# Antibody contacts on the helical face of an HPt domain protein

The target is an HPt (histidine phosphotransfer) domain-containing protein from Planctomycetota, and the sequence used here may represent just one domain of it.

Target sequence: MNAKSDMSKLSSEQRQRFASAIERVGDDEDILIVLAEMASEDAPVLMKKLEGEISNGFFDAAAQTAHALKGLLSTFETGEPVEGLQSLIDSARQGDEKETTQLFNSLKPELLNLVDLVSQLP

The site is a mostly helical surface that mixes charged and hydrophobic side chains. The binder is an antibody Fv, made of the variable domains of a heavy chain (HC) and a light chain (LC).

Starting design: VH: QVQLVQSGAEVKKPGASVKVSCKASGYNVTGYPMEWVRQAPRQGLEWMGEIDFKDGDTRLNQKFKDRVTMTRDTSTSTVYMELSSLRSEDTAVYYCARSSLYLPMTYWGQGTLVTVSS VL: DIVMTQTPLSLSVTPGQPASISCRSSQSLLSDFGTNGLYWYLHKPGQPPQLLIYEGYMRLSGVPDRFSGSGSGTDFTLKISRVEAEDVGVYYCMQTFDDLYTFGGGTKVEIK

In silico complex, binder last:
């Protein structure tokens, strides 16, 4: 009954914060930890790639990068800031420079915070 | 932290084989394939192929296809590259390297010098 | 097969002066999404190679801003605005466009 909880590698705060993510991977914390390791390495790269693509006006590439970032982070969070990446994808596909830049700037701090929380998983 | 540690230098005669190992640590090895790259004296870098830890599948540079065998041992997190029918032109430093999901060859082993001489 | 050609084969540079390295591919490396499968590596003496520039122009984290990449399609350039002693080594372009990894022949950069 509590044996799985007693053997958990995650803190109580982490289990609460990522409760929905744990459920999405079939209550298998080891799977979530593996995915967290991959996201911790790759999400910062995608964030920097996305920022550079927006800054240089490569909006089709930015849409692809935002889509990859959304896929990578959706395991851990389905609401904000990850949900906001869909608006960014749509804006970039339309070539809307001003809106795409504004959306990225508003999302960036929250995305960085999420990545930091994910990187703290064991 | 990601570390790739390779086996030591080898001296071989023409016609022999060499097997270089690369032990991975600091990450889940099944999530990322391993690349092999060599650099001969006064020549450039040359990609030899890759092996996937998960299933042992390989993708090989056609130049080496008939002479290279790549294998892995998931229990020790180690990949191997074996090059057969060695020639003096195969004298090189051999590297293992791991890509990230979105960047090629971001982590490298220390290199293994293989010398082929009569 | 995609062939990667680098020029010059070597550069001897006075410290603090710029350097420019050219890479040409036999086929376009430009994807349908406007990105290029082109990368720049530095191989310093006694060290393994290190990635500097991805997708032709993006600097990897920790790479100094004196390094810049440019170009698209078949023609790419790596520039070092002010060469320093730690920049000595052999520079390689590398392509991934065809799911094979092909390096250029390398450009050796030395301090004069």
């Amino acid at each position: 009954m509590n044996a799985k909880s007693d053997m958990s590698k995650l803190s109580s705060e982490q289990r609460q914060r990522f409760a929905s993510a744990i459920e999405r991977v079939g209550d298998d914390e080891d799977i979530l930890i593996v995915l967290a390791e991959m996201a911790s390495e790759d999400a910062p790269v995608l964030m920097k790639k996305l920022e550079g693509e927006i800054s240089n006006g490569f909006f089709d590439a930015a849409a692809q990068t935002a889509h990859a970032l959304k896929g990578l982070l959706s395991t851990f969070e389905t609401g904000e800031p990850v949900e906001g990446l869909q608006s960014l994808i749509d804006s970039a596909r339309q070539g809307d420079e001003k809106e795409t830049t504004q959306l990225f700037n508003s999302l960036k701090p929250e995305l960085l915070n999420l990545v930091d929380l994910v990187s703290q998983l064991p | 932290q990601v570390q790739l540690v390779q086996s030591g230098a080898e001296v071989k005669k023409p016609g022999a084989s060499v097997k270089v190992s690369c032990k991975a640590s600091g990450y889940n090895v099944t999530g990322y394939p391993m690349e092999w790259v060599r650099q001969a004296p006064r020549q450039g870098l040359e990609w030899m192929g890759e092996i996937d830890f998960k299933d042992g599948d390989t993708r090989l540079n056609q130049k080496f296809k008939d002479r290279v065998t790549m294998t892995r041992d998931t229990s020790t997190s180690t990949v191997y590259m074996e090059l057969s029918s060695l020639r003096s032109e195969d004298t090189a430093v051999y590297y293992c390297a791991r890509s990230s999901l979105y960047l090629p060859m971001t982590y490298w082993g220390q290199g293994t010098l293989v010398t082929v001489s009569s | 097969d995609i062939v990667m050609t680098q020029t010059p084969l070597s550069l001897s540079v006075t410290p603090g002066q710029p350097a420019s390295i050219s890479c040409r591919s036999s086929q376009s490396l430009l994807s349908d999404f406007g990105t290029n499968g082109l990368y720049w590596y530095l191989h310093k003496p006694g060290q393994p190679p290190q990635l500097l520039i991805y997708e032709g122009y993006m600097r990897l984290s920790g790479v100094p801003d004196r390094f810049s990449g440019s170009g698209s399609g078949t023609d790419f350039t790596l520039k070092i605005s002010r060469v320093e002693a730690e920049d000595v080594g052999v520079y390689y372009c590398m392509q991934t466009f065809d799911d094979l990894y092909t390096f250029g022949g390398g450009t050796k950069v030395e301090i004069k």

Residues are numbered sequentially along each chain, not by an antibody convention. The HC loops meet an acidic stretch of the target, E37, E41 and D42, interspersed with nonpolar V34, M38, V45 and L46. The LC loops cover the neighboring region, from target K48 and K49 through the loop residue F58 to Q64.

All structures and outcomes described here come from computational prediction and assessment of the interface, not from measurement. Each variant is made from, and compared with, the baseline, meaning the best design so far.

## CDR-L2 and its surroundings

The first variant carries LC Y57→S, replacing a tyrosine that rests against target F58. The edit is computed to be unfavorable. The variant cannot be placed reliably on the target, so its contacts are unknown. A reasonable inference is that serine, although it keeps a hydroxyl, lacks the broad ring that suits a phenylalanine partner.

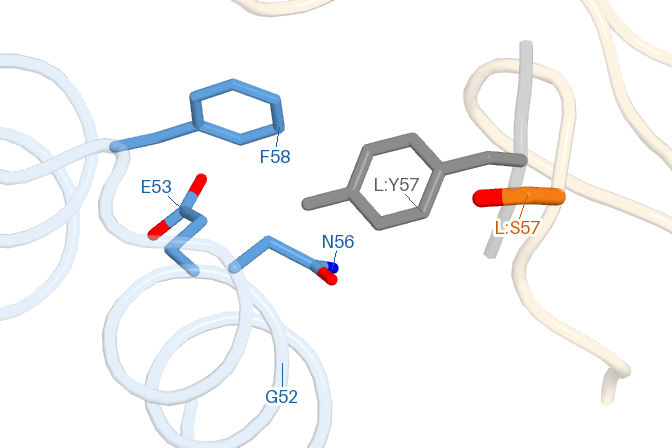
LC Y57→S is shown with the old side chain in gray, the new one in orange, and target G52, E53, N56 and F58 in blue. The close-ups each come from a single predicted structure, whose polar contacts are dashed; a bond that most other predictions lack is treated as absent in the text.

LC S61→G removes a small side chain that only grazes target K48. This variant is also computed to be unfavorable, and its position on the target is uncertain. So marginal a contact does not explain the result, though glycine might loosen the local backbone.

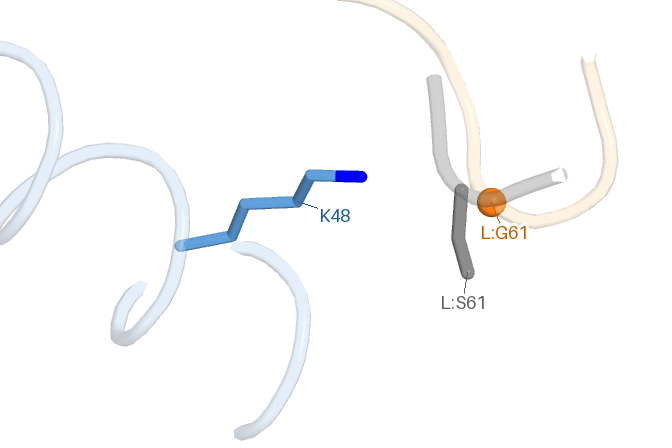
LC S61→G is shown beside target K48.

LC E55→H alters a glutamate with mixed surroundings: it lies against target K49 and forms a salt bridge with it, but also sits near the like charge of target E53. The computed effect is unfavorable. No dependable binding arrangement emerges. Histidine is mostly uncharged at neutral pH, so losing the salt bridge may cost more than relieving the repulsion gains.

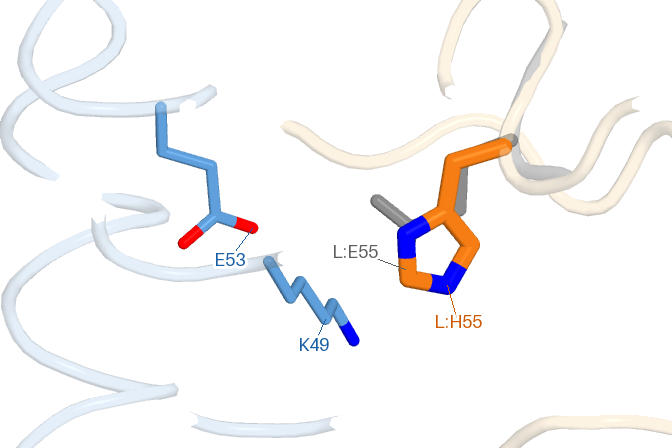
LC E55→H is laid onto the baseline's pose, with target K49 and E53.

LC S61→Q puts a longer polar side chain in place of the serine at the fringe of target K48. It is computed to be unfavorable, and the model gives no trustworthy view of the glutamine's contacts. With both a smaller and a larger residue faring worse, serine may suit the local shape of the antibody itself.

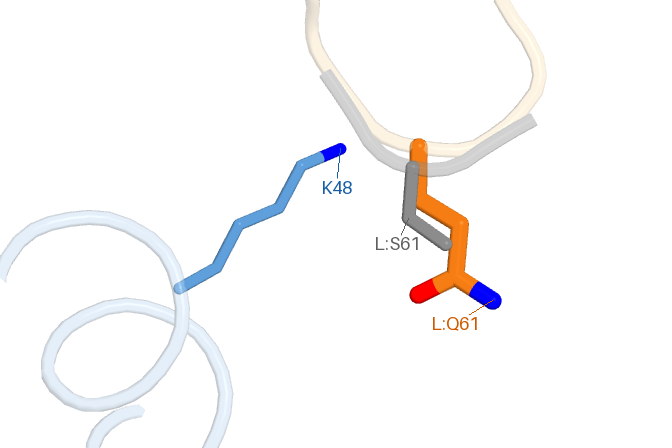
LC S61→Q is drawn with target K48.

## Where CDR-H3 and CDR-L2 meet the target

In CDR-H3, HC L103→M exchanges a leucine in contact with target V45 for another hydrophobic residue. The exchange is computed to be unfavorable, leaving the geometry of the complex in doubt. Branched leucine may fit against the valine in a way that the longer, more flexible methionine does not.

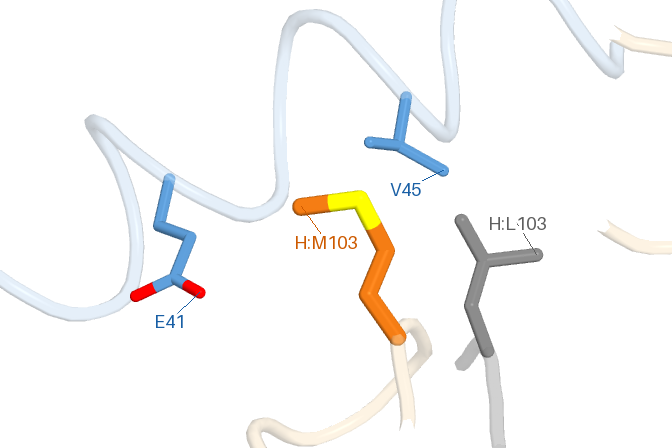
HC L103→M is shown near target E41 and V45.

LC E55→Q keeps the approximate shape of the glutamate paired with target K49 while removing its charge. The result is computed to be unfavorable. The new contacts cannot be assigned, but the comparison is useful: glutamine can still form hydrogen bonds, yet like histidine it cannot form a salt bridge with lysine. Both variants suggest that the negative charge matters.

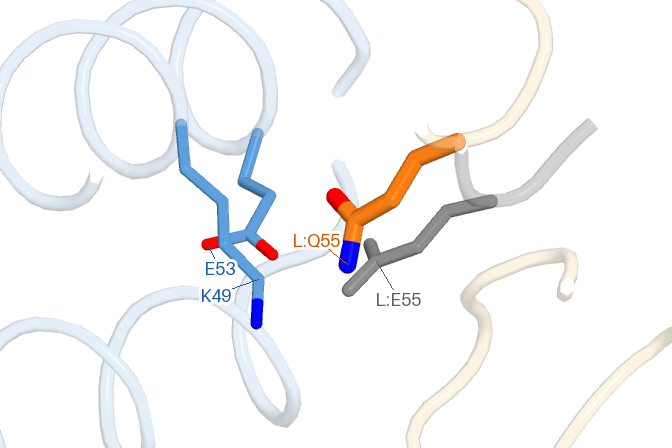
LC E55→Q appears with target K49 and E53.

With LC Y57→M, a flexible nonpolar chain replaces the ring lying on target F58. This edit is computed to be unfavorable, and the prediction does not settle on a binding position. Together with the serine variant, it suggests that neither a hydroxyl nor hydrophobicity alone substitutes for a flat aromatic surface.

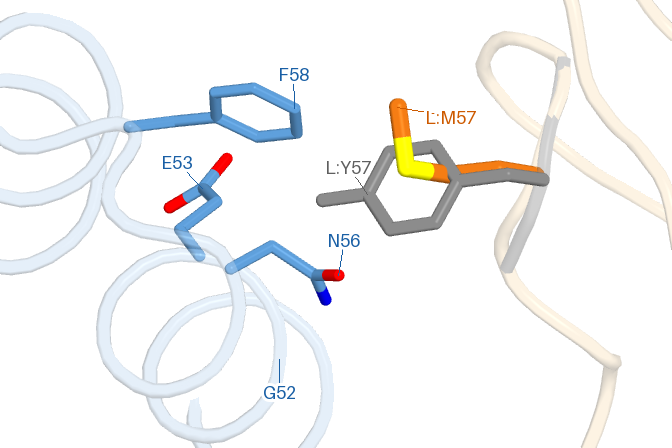
LC Y57→M is superimposed on the baseline's pose beside target G52, E53, N56 and F58.

HC Y102→G removes a CDR-H3 side chain that touches target D42, L46 and A68. Its removal is computed to be unfavorable. No reliable model of the complex results, but glycine probably gives up the ring's packing and may also make the loop more mobile. The starting design is still the baseline.

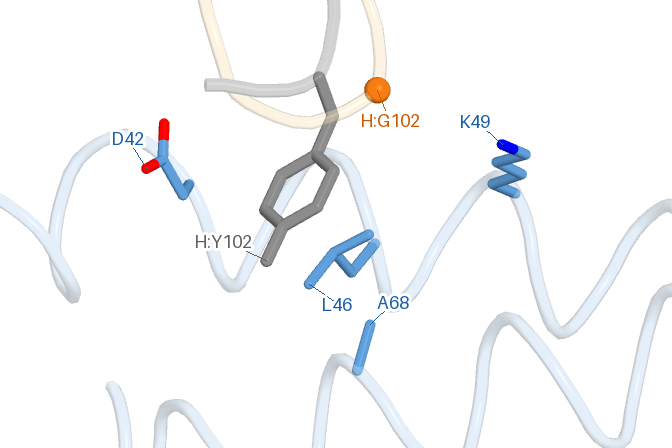
HC Y102→G is shown among target D42, L46, K49 and A68.

## The flanks of the site: CDR-H1 and CDR-L2

HC N28→T changes a CDR-H1 asparagine that contacts target V34 and makes a backbone hydrogen bond with target E37. The edit is computed to be favorable, and the variant becomes the baseline. Threonine retains these interactions and adds a hydrogen bond to E37. Its hydroxyl, held close to the backbone, is probably well placed to donate to the carboxylate.

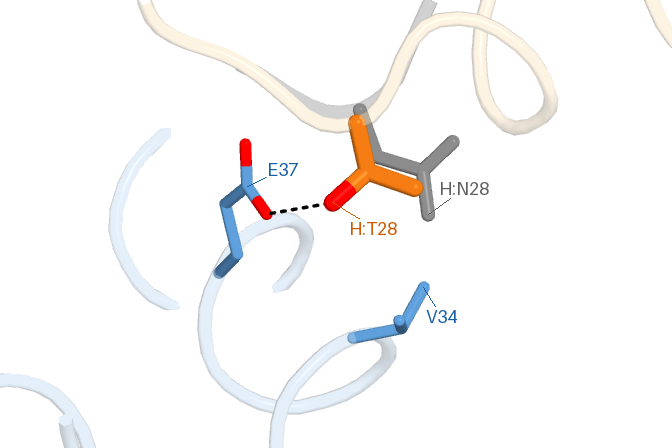
HC N28→T is shown against target V34 and E37.

On the opposite flank, LC Y57→D substitutes a short acidic residue for the tyrosine next to target F58. The computed effect is strongly unfavorable, so the baseline keeps its tyrosine. The variant's placement is too uncertain to yield contacts. Aspartate lacks the ring, as serine and methionine do, and its charge may add repulsion from target E53 and the antibody's own LC E55.

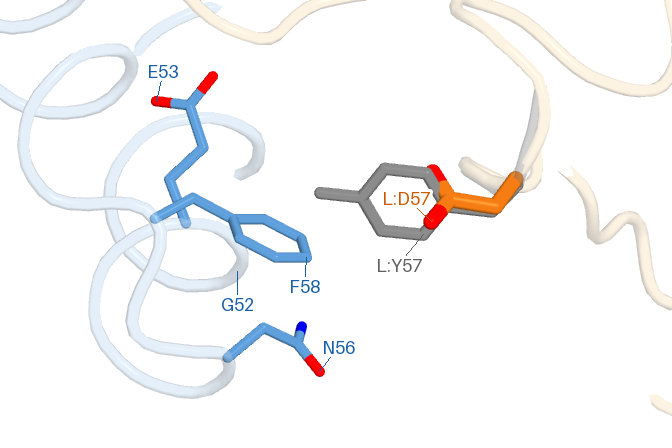
LC Y57→D is overlaid on the baseline's pose with target G52, E53, N56 and F58.

## HC loops along the acidic stretch

HC L101→N places a polar amide in CDR-H3, where leucine lies against target M38 and D42 and makes a backbone hydrogen bond with D42. This variant is computed to be strongly favorable and becomes the baseline, retaining HC T28.

The asparagine packs against D42 and hydrogen bonds to it through its side chain. The earlier backbone bond and M38 contact disappear, as does the contact between HC Y102 and target A68. An amide is likely a better neighbor for a carboxylate than leucine, which can screen the charge from water without offering a side-chain hydrogen bond in return. Here the chemical match appears to outweigh the lost packing.

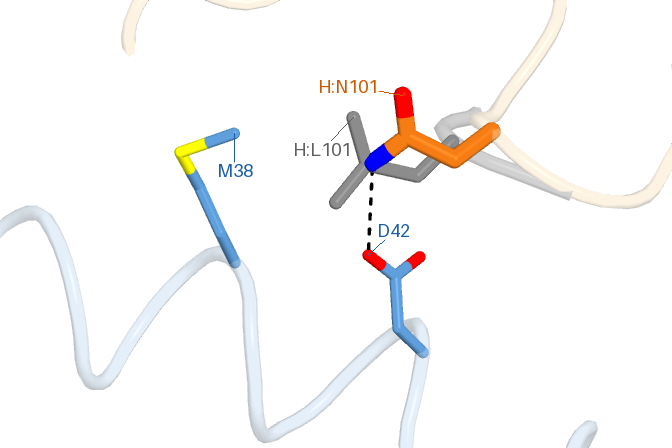
HC L101→N is drawn with target M38 and D42.

HC G31→L adds a side chain in CDR-H1, where glycine makes only glancing contact with target M38. The addition is computed to be favorable and joins HC T28 and N101 in the baseline. Leucine reaches target V34 and E37, probably covering surface that glycine leaves open. Even glutamate offers nonpolar packing along the carbons leading to its charged tip.

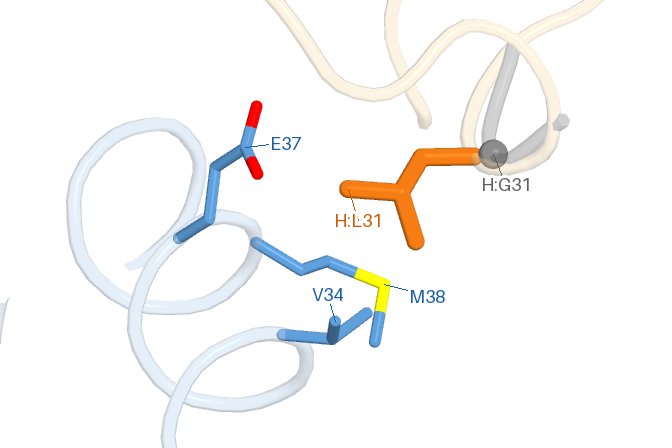
HC G31→L is shown alongside target V34, E37 and M38.

## Side-chain packing in CDR-L2, CDR-H3 and CDR-L1

LC Y57→V trades the ring against target F58 for a compact, branched side chain. The trade is computed to be unfavorable and is not kept. Valine makes no consistent contact with the target, and neighboring LC M58 loses the contact it has with target K49 in the baseline. Valine seems too short to reach F58, and the tyrosine may also help to seat the adjacent part of the loop.

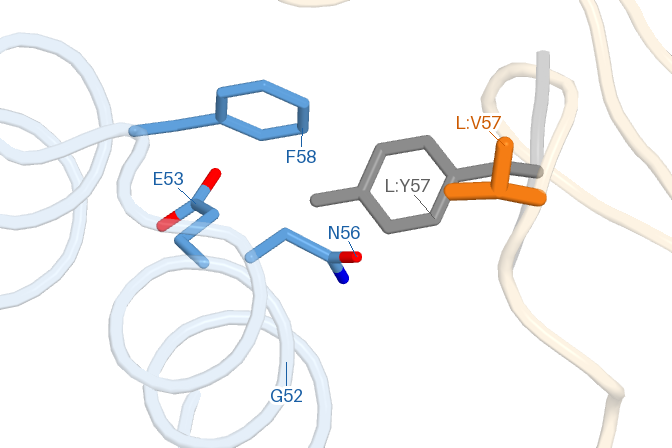
LC Y57→V appears beside target G52, E53, N56 and F58.

HC S100→G strips the side chain from a CDR-H3 serine that sits against target E41. The edit is computed to be roughly neutral, and the baseline stays as it is. Glycine only brushes E41, which suggests that the serine's packing contributes little.

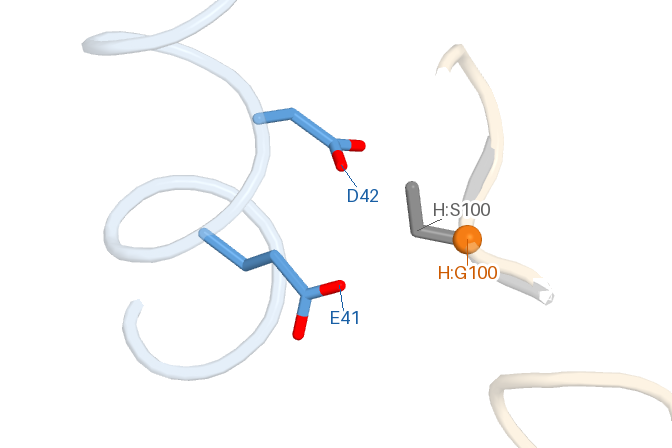
HC S100→G is shown near target E41 and D42.

In CDR-L1, LC F33→G replaces a phenylalanine that leans on target Q64 and shares a backbone-to-backbone hydrogen bond with target A61. The computed effect is about neutral, and the baseline retains phenylalanine. Glycine loses the Q64 contact but preserves the hydrogen bond, which needs no side chain. This ring therefore seems dispensable, unlike those of LC Y57 and HC Y102.

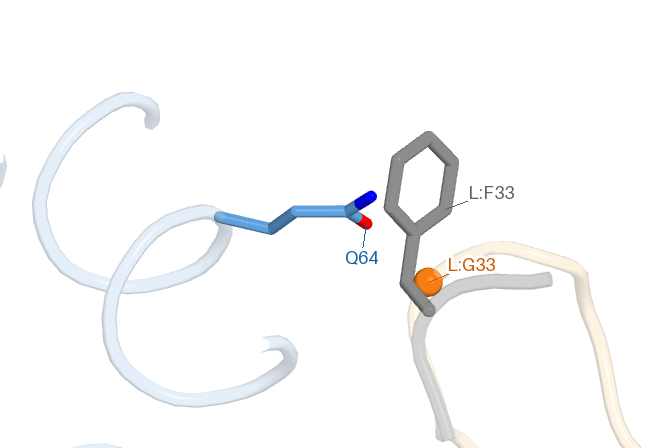
LC F33→G is drawn with target Q64.

## The interface as a whole

The best design carries HC N28→T/G31→L/L101→N, with the LC unchanged. It is computed to be far more favorable than the starting design, and its interface is predicted with confidence.

Final design: VH: QVQLVQSGAEVKKPGASVKVSCKASGYTVTLYPMEWVRQAPRQGLEWMGEIDFKDGDTRLNQKFKDRVTMTRDTSTSTVYMELSSLRSEDTAVYYCARSSNYLPMTYWGQGTLVTVSS VL: DIVMTQTPLSLSVTPGQPASISCRSSQSLLSDFGTNGLYWYLHKPGQPPQLLIYEGYMRLSGVPDRFSGSGSGTDFTLKISRVEAEDVGVYYCMQTFDDLYTFGGGTKVEIK

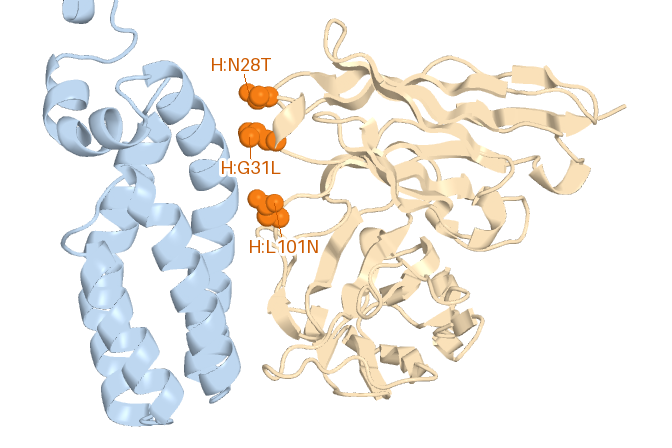
The whole final complex is shown with the target in pale blue, the binder in pale orange, and the side chains that differ from the start as orange spheres.

Along the target's acidic stretch, the predictions favor compact hydrogen bond donors: threonine at HC 28 for target E37 and, above all, asparagine at HC 101 for target D42. HC R98 forms a salt bridge with target E41, and HC Y32 rests on the same residue, although no variant tests either. Around these polar contacts, the favored packing comes from leucine at HC 31 against target V34 and E37, tyrosine at HC 102 against target D42 and L46, and leucine at HC 103 against target V45.

On the LC side, the predictions favor a negative charge at LC 55 opposite target K49 and a tyrosine ring at LC 57 against target F58. Serine is preferred at LC 61 for reasons the contacts do not reveal, whereas HC 100 and LC 33 each tolerate glycine. The predictions argue against neutralizing LC E55, removing the ring of HC Y102, exchanging HC L103 for methionine, or replacing LC Y57 with a nonaromatic residue, especially an acidic one.